# Fitting a minibinder to a helical DUF5082 protein

The surface this binder covers is a long, mostly helical face of a DUF5082 domain-containing protein from Bacillus coahuilensis. Aromatic and aliphatic side chains run along it, mixed with serines and acidic residues, and a loop bearing a tyrosine and a tryptophan lies at one end. The binder is a 63-residue miniprotein with two helices.

Target sequence: MERQLKRRKYLAEAETLEQYVRQLQRSMDDFQDSAVLFQTAHRDYTPGWTGQARDAYESTISELEKSESIVHTVYEELVAEVHEEMDRLRSKAEGLR

Starting binder: MKKEKLDEALRNVSDGQDKFIDILAAGIDEMPEEFKEKAKKTLAKAIEARDLAKEAIDEIKSL

A model of the two together, with the target as the first chain:
């Protein structure tokens, strides 16, 4: 009885993490969709500025693209970490069958 | 710890979007007239996209 209660707790914890990852992925998809809309807005238009104002505009776009790349990297690392914990929990439950 | 890094990275993107919007908004009156209408449409689209991004970032932060 205690063995099977512990097994069910490990499986419940893994399920909680799976629901967390699914919600995280849905919200990140919404973020990515909004980021694509932002990219589309400025990619379809080159402003008629010259000189320092144009340089500031283009520098801001470059910094934004770098920040978006960092989001992708950090997100993938987080998802991988959650999946590793899910695997660990499911392995513990398997050992208690 | 990894989640805090994601929240920080998302905030940096939002800050960059805000900066872009500020630069574009401040510069529209100085643009040649033939570019002003397109710049205003770009600004409106960027603001809408930024607002959607902020909503998603808030949802992620709550996780």
């Amino acid at each position: 009885m205690e063995r099977q209660l512990k097994r069910r707790k490990y499986l419940a914890e893994a399920e909680t993490l799976e629901q967390y990852v699914r919600q995280l992925q849905r919200s990140m998809d919404d973020f990515q969709d909004s980021a694509v809309l932002f990219q589309t807005a400025h990619r379809d238009y080159t402003p008629g500025w010259t000189g320092q104002a144009r340089d500031a505009y283009e520098s801001t776009i470059s910094e934004l693209e770098k920040s978006e790349s960092i989001v992708h990297t950090v997100y993938e690392e987080l998802v991988a970490e959650v999946h590793e914990e899910m695997d660990r929990l499911r392995s513990k439950a398997e050992g208690l069958r | 710890m990894k989640k805090e890094k994601l929240d920080e990275a998302l905030r940096n993107v939002s800050d960059g979007q805000d900066k872009f919007i500020d630069i574009l908004a401040a510069g529209i009156d100085e643009m040649p007239e033939e570019f002003k209408e397109k710049a205003k449409k770009t600004l409106a689209k960027a603001i809408e996209a930024r607002d959607l991004a902020k909503e998603a970032i808030d949802e992620i932060k709550s996780l």

All structures and binding outcomes here are computational predictions, not laboratory measurements. In each trial, a script makes one or more replacements in the parent, meaning the best design so far. Replacements always refer to binder residues.

## 1. Lys2→Arg/Ala9→Gly

The pair Lys2→Arg/Ala9→Gly is predicted to bind worse, so the starting design remains the parent. In its first helix, Lys2 grazes the target near Leu78 and Ala9 rests on target Val71. Arg2 instead meets target Tyr45, and Gly9 brushes target Phe38. These distant partners suggest that the binder has moved, perhaps partly because glycine destabilizes helices.

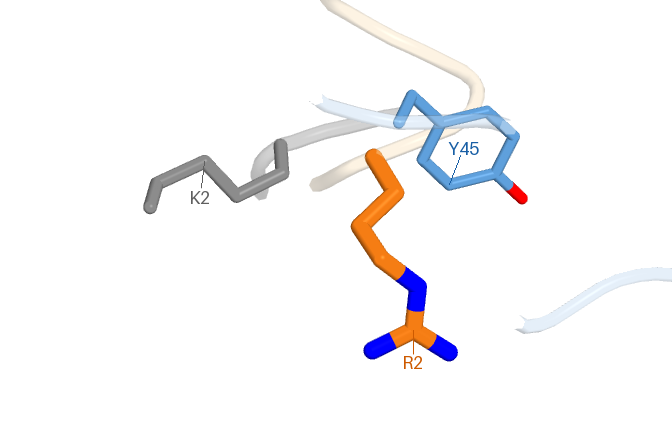
Lys2→Arg near target Tyr45, with the old binder overlaid on the new pose, the old side chain in gray, the new in orange and the target in blue. Each close-up shows one of several predicted models, with close polar atoms joined by dashes; the text goes by what most predictions agree on, which may be fewer bonds.

## 2. Leu10→Asn/Lys45→Arg

With Leu10→Asn/Lys45→Arg, predicted binding is far worse. The parent's Leu10 nestles against target Met28, Phe31 and Val71, while Lys45, in the binder's second helix, only skims target Ala41. The variant cannot be placed reliably. A polar amide in that greasy patch is the likelier cause, although the two replacements are not tested separately.

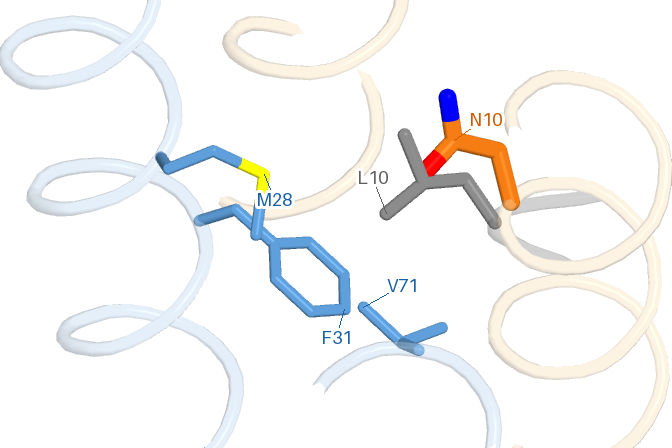
Leu10→Asn overlaid on the parent's pose, with target Met28, Phe31 and Val71.

## 3. Ala53→Asp

The Ala53→Asp variant is predicted to bind far worse. In the second helix, Ala53 lies against target Phe31 and makes a backbone hydrogen bond to target Ser34. No dependable binding arrangement emerges with aspartate, probably because its charge would have to shed water to fit beside the aromatic ring.

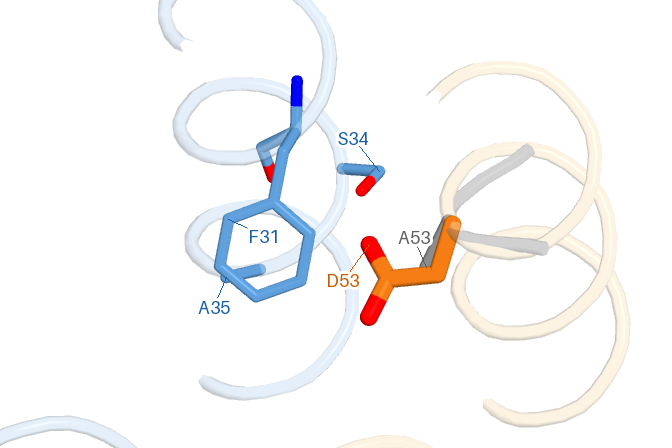
Ala53→Asp overlaid on the parent's pose, with target Phe31, Ser34 and Ala35.

## 4. Glu59→Arg

Glu59→Arg gives a design that is predicted to bind better, and it becomes the parent. Near the end of the second helix, Glu59 hydrogen-bonds to target Ser27 but sits close to another negative charge, target Asp30. Arg59 forms a salt bridge with that aspartate, and the binder shifts. Turning repulsion into attraction plausibly explains the gain.

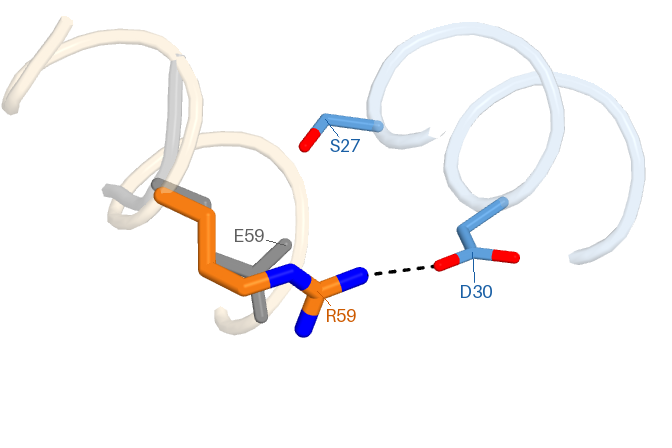
Glu59→Arg beside target Ser27 and Asp30.

## 5. Ala53→Ser

Ala53→Ser leaves predicted binding about the same and is not kept. Serine preserves alanine's contacts with target Phe31 and Ser34 and adds a hydrogen bond to the latter, while binder Lys38 picks up target Tyr45. A small, neutral side chain seems to fit here, though the new bond may only repay the cost of taking a hydroxyl out of water.

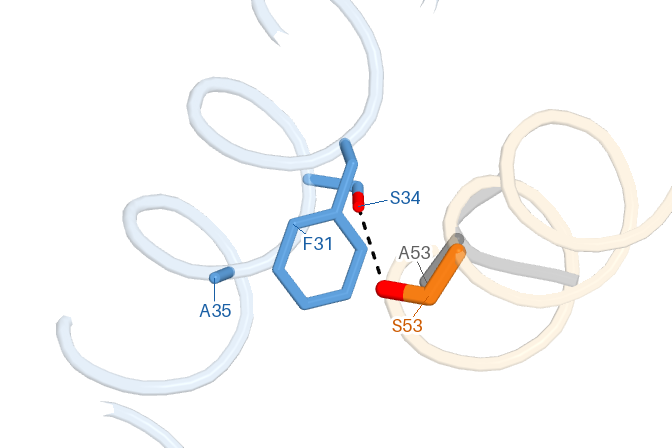
Ala53→Ser with target Phe31, Ser34 and Ala35.

## 6. Leu6→Val

After Leu6→Val, the design is predicted to bind far worse. Leu6, early in the first helix, presses against target Val74 and Tyr75. Valine keeps the former but trades the latter for target Leu78 as the binder shifts. Shorter and branched closer to the backbone, it may be unable to reach the tyrosine.

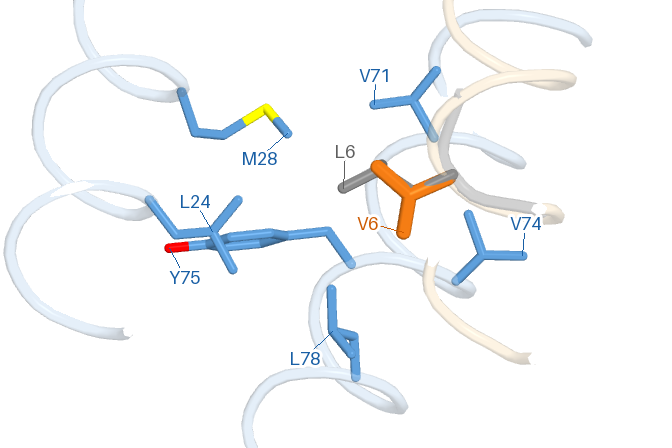
Leu6→Val among target residues including Val74, Tyr75 and Leu78.

## 7. Leu6→Phe

The Leu6→Phe variant is predicted to bind far worse. The ring leaves leucine's partners, target Val74 and Tyr75, for target Phe38, His42, Tyr45 and Ile61. In the shifted pose, binder Lys2 loses its packing against target Leu78 and Glu81 and its salt bridge to the latter. Phenylalanine may be too bulky for the original site.

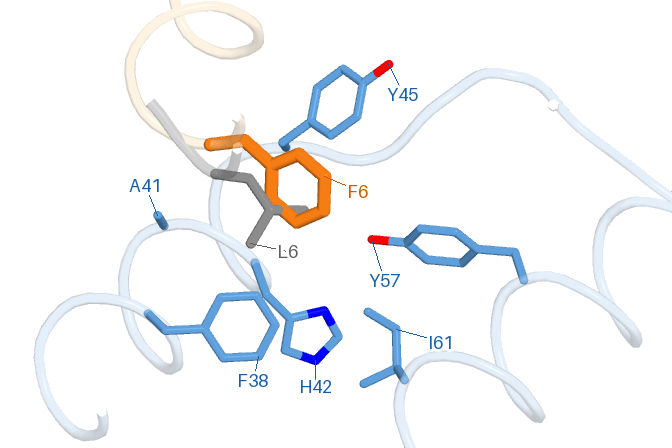
Leu6→Phe with the old binder overlaid on the new pose, near target Phe38, His42, Tyr45 and Ile61.

## 8. Ala9→Leu/Leu24→Phe

Combining Ala9→Leu/Leu24→Phe makes predicted binding far worse. The parent's Ala9 and Leu24 touch target Val71 and Tyr45, respectively. The variant sits differently, with Leu9 on target Phe38 and Phe24 on target Leu78, its backbone hydrogen-bonded to target Tyr20. Either enlargement could be disrupting the original fit of the first helix.

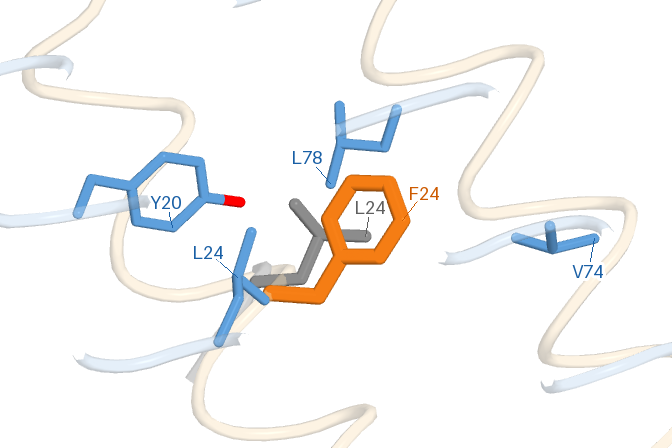
Leu24→Phe with the old binder overlaid on the new pose, near target Tyr20, Leu24, Val74 and Leu78.

## 9. Leu10→Phe/Phe20→His

With Leu10→Phe/Phe20→His, the design is predicted to bind about as well as the parent, which stays. Phe10 retains leucine's partners, target Met28, Phe31 and Val71. Farther along the first helix, His20 keeps target Phe38, Tyr57 and Ile61, loses target His42 and hydrogen-bonds to target Thr60. Other packing contacts come and go. Both replacements may be tolerated, or one may offset the other.

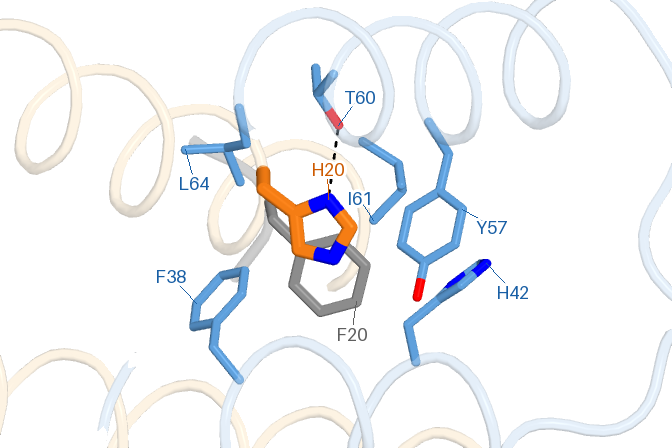
Phe20→His among target Phe38, His42, Tyr57, Thr60, Ile61 and Leu64.

## 10. Leu6→Ile

Predicted binding is far worse with Leu6→Ile. Where leucine lies against target Val74 and Tyr75, its isomer leaves the binder's position uncertain. Alongside the valine and phenylalanine results, this suggests that the site depends on leucine's particular shape, and that hydrophobicity alone is not enough.

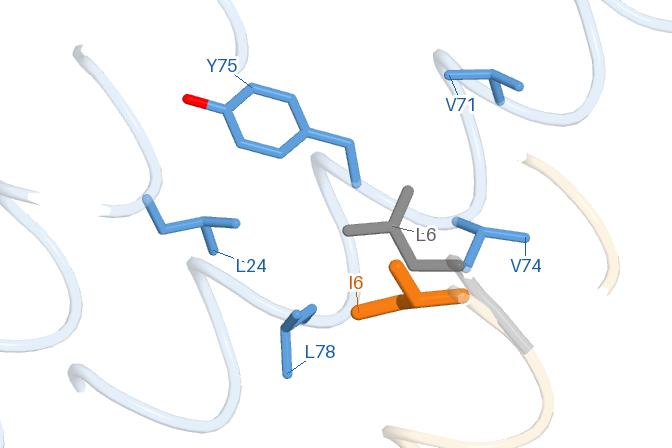
Leu6→Ile overlaid on the parent's pose, near target Val74, Tyr75 and Leu78.

## 11. Ala46→Ile/Arg59→His

The pair Ala46→Ile/Arg59→His is predicted to bind worse. Midway along the second helix, Ile46 extends alanine's contact with target Phe38 to target Ala41 and His42. His59 hydrogen-bonds to target Ser27 but gives up the salt bridge to target Asp30, and binder Lys2 loses its bridge to target Glu81. Histidine is mostly neutral, so lost charge pairing may outweigh the added packing, though isoleucine could also crowd the interface.

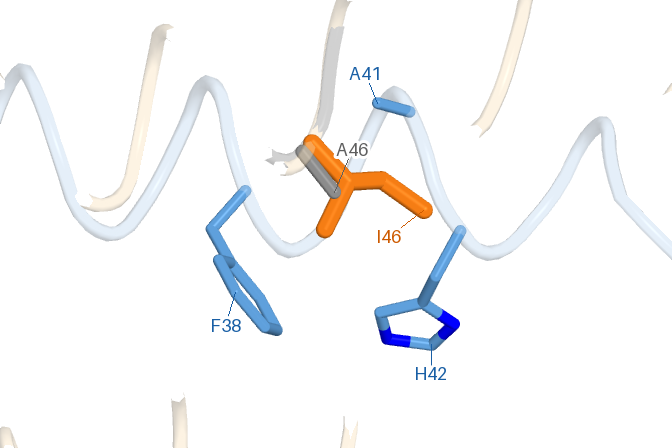
Ala46→Ile beside target Phe38, Ala41 and His42.

## 12. Gly16→Leu

The Gly16→Leu variant is predicted to bind better and takes over as parent, retaining Arg59. In the middle of the first helix, Gly16 hardly reaches target Thr60 and Leu64. Leucine settles against target Glu63 and Leu64. It probably fills unused space, and its greater preference for helices may also steady the binder.

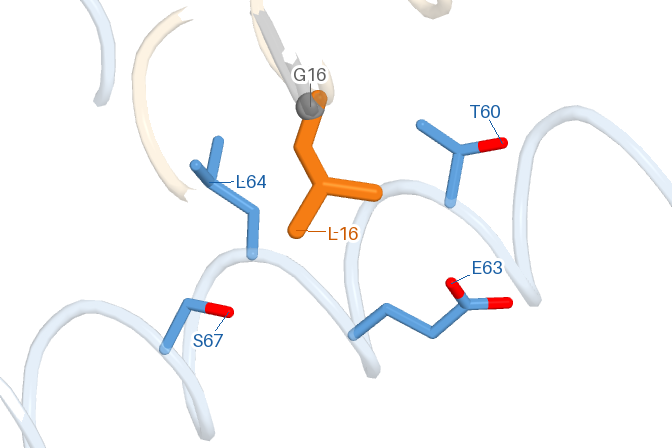
Gly16→Leu with target Thr60, Glu63, Leu64 and Ser67.

## 13. Ala9→Pro

Ala9→Pro makes predicted binding worse. Proline keeps alanine's contact with target Val71 and adds target Ile70, but its neighbors rearrange. Among other changes, binder Lys5 gains a salt bridge to target Glu81, binder Lys2 and Lys3 leave target Leu78, and binder Leu10 leaves target Met28. Proline lacks the backbone hydrogen that helical bonding needs, so it may distort this stretch.

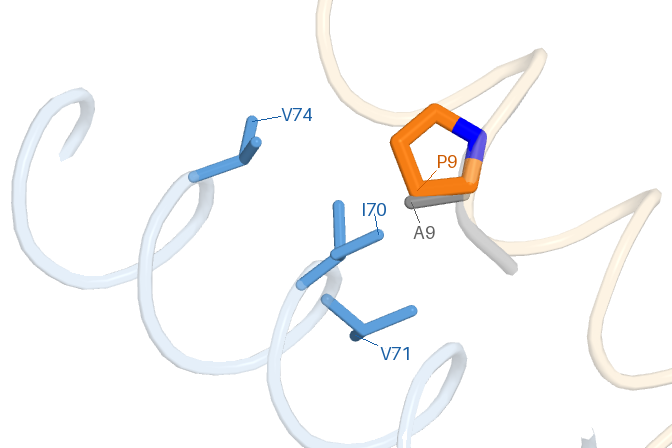
Ala9→Pro beside target Ile70, Val71 and Val74.

## 14. Phe20→Tyr/Lys61→Ile

With Phe20→Tyr/Lys61→Ile, the design is predicted to bind better, and both replacements join the parent. Binder Tyr20 preserves the ring's packing against target Phe38, His42, Tyr57 and Ile61 and adds a hydrogen bond to that Tyr57. Elsewhere, binder Arg59 gains a hydrogen bond to target Ser27, while binder Leu10 loses target Met28.

Binder position 61 has no consistent target contact before or after. The tyrosine therefore offers the more direct explanation, but an indirect contribution from isoleucine cannot be excluded.

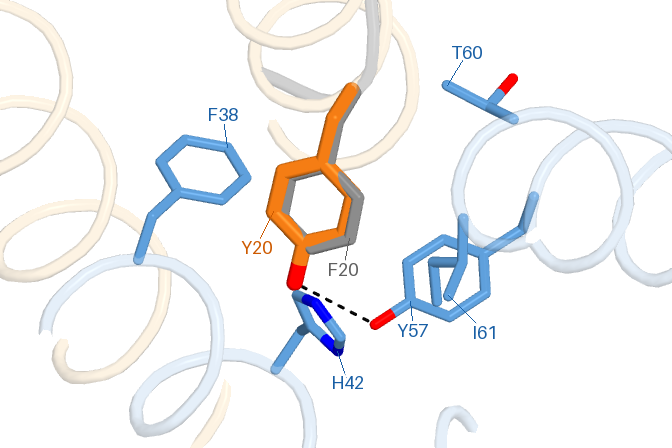
Phe20→Tyr among target Phe38, His42, Tyr57, Thr60 and Ile61.

## 15. Ile60→Trp

Ile60→Trp yields a design predicted to bind far worse. Late in the second helix, Ile60 rests on target Ser27 and Met28. Tryptophan keeps the serine, loses the methionine and reaches target Leu24, Tyr75 and Leu78. Binder Lys3 loses target Leu78, and binder Arg59 loses its hydrogen bond to target Ser27. The large ring seems to gain its contacts at its neighbors' expense.

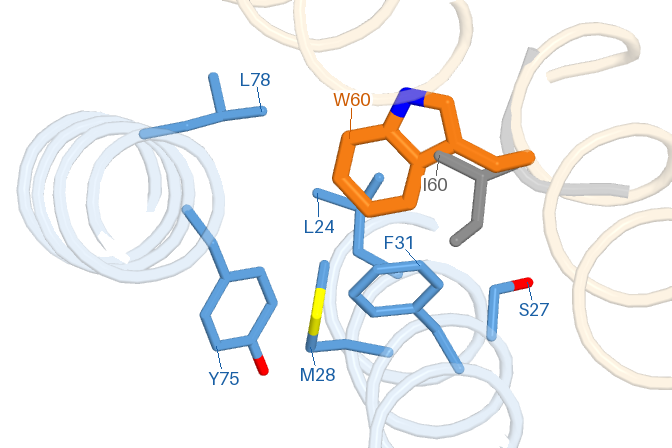
Ile60→Trp with target Leu24, Ser27, Met28, Phe31, Tyr75 and Leu78.

## 16. Phe35→Trp

Predicted binding is essentially unchanged by Phe35→Trp, so the parent stays. Early in the second helix, Phe35 only brushes target Tyr45. Tryptophan lies along target Thr46, Pro47 and Gly48, but the backbone hydrogen bond from binder Gly27 to target Trp49 disappears. The gain and loss may cancel.

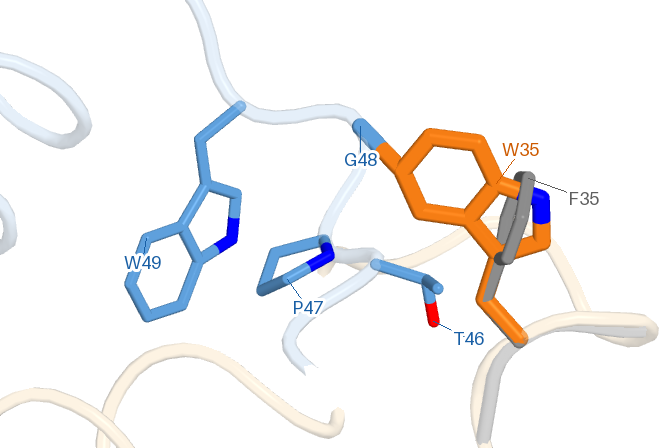
Phe35→Trp beside target Thr46, Pro47, Gly48 and Trp49.

## 17. Leu10→Ala/Arg59→Gln

The Leu10→Ala/Arg59→Gln variant is predicted to bind far worse, and it has no trustworthy placement on the target. Alanine removes most of the side chain that meets target Phe31 and Val71. Glutamine replaces an arginine bonded to target Ser27 and Asp30, and it cannot form a salt bridge. Both losses could matter, and their shares are unknown.

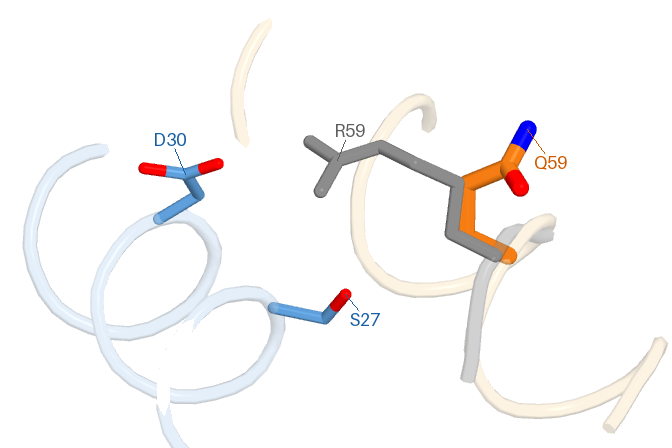
Arg59→Gln overlaid on the parent's pose, with target Ser27 and Asp30.

## 18. Thr42→Leu

After Thr42→Leu, the design is predicted to bind worse. In the second helix, Thr42 touches target Ala41 and Tyr45, whereas leucine keeps only the alanine. Target Trp49 gains a hydrogen bond with binder Glu30 but loses packing from binder Ile23 and the backbone bond from binder Gly27. The larger side chain may disturb the fit around the target's loop.

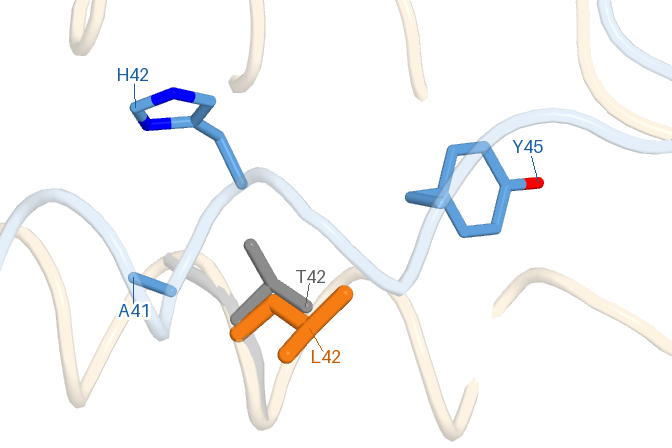
Thr42→Leu beside target Ala41, His42 and Tyr45.

## What this target wants from a binder

The best design comes from trial 14 and carries Gly16→Leu/Phe20→Tyr/Glu59→Arg/Lys61→Ile. It is predicted to bind far better than the starting design, with a confidently modelled interface.

Final binder: MKKEKLDEALRNVSDLQDKYIDILAAGIDEMPEEFKEKAKKTLAKAIEARDLAKEAIDRIISL

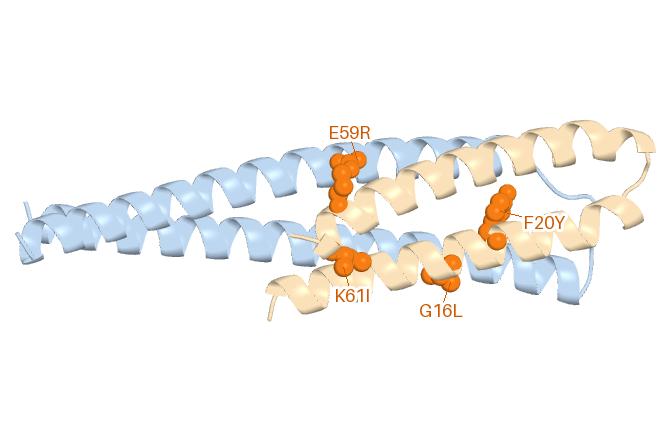
The whole final complex, with the target in pale blue, the binder in pale orange and side chains that differ from the start as orange spheres.

The predictions favor a closely fitted hydrophobic stripe along the binder's first helix. Position 6 calls for leucine against target Tyr75, with valine, isoleucine and phenylalanine all faring far worse. Position 10 appears to need a large nonpolar side chain against target Phe31 and Val71, although that evidence comes entirely from paired replacements. Leucine suits position 16, beside target Glu63 and Leu64. Position 20 accommodates an aromatic ring among target Phe38, His42, Tyr57 and Ile61, with tyrosine in the best design.

On the second helix, the predictions favor arginine at position 59, opposite target Asp30, and a small, uncharged residue at position 53, against target Phe31. They also favor keeping the binder's Thr42 and Ile60 over the larger residues tried there.

The changes to avoid, according to these predictions, are a charge or polar amide facing the patch around target Phe31, helix-breaking residues at binder position 9, and extra bulk where the surfaces already meet. New contacts alone are a poor guide to predicted binding. The more promising replacements fill a gap or resolve a charge mismatch while preserving most of the surrounding fit.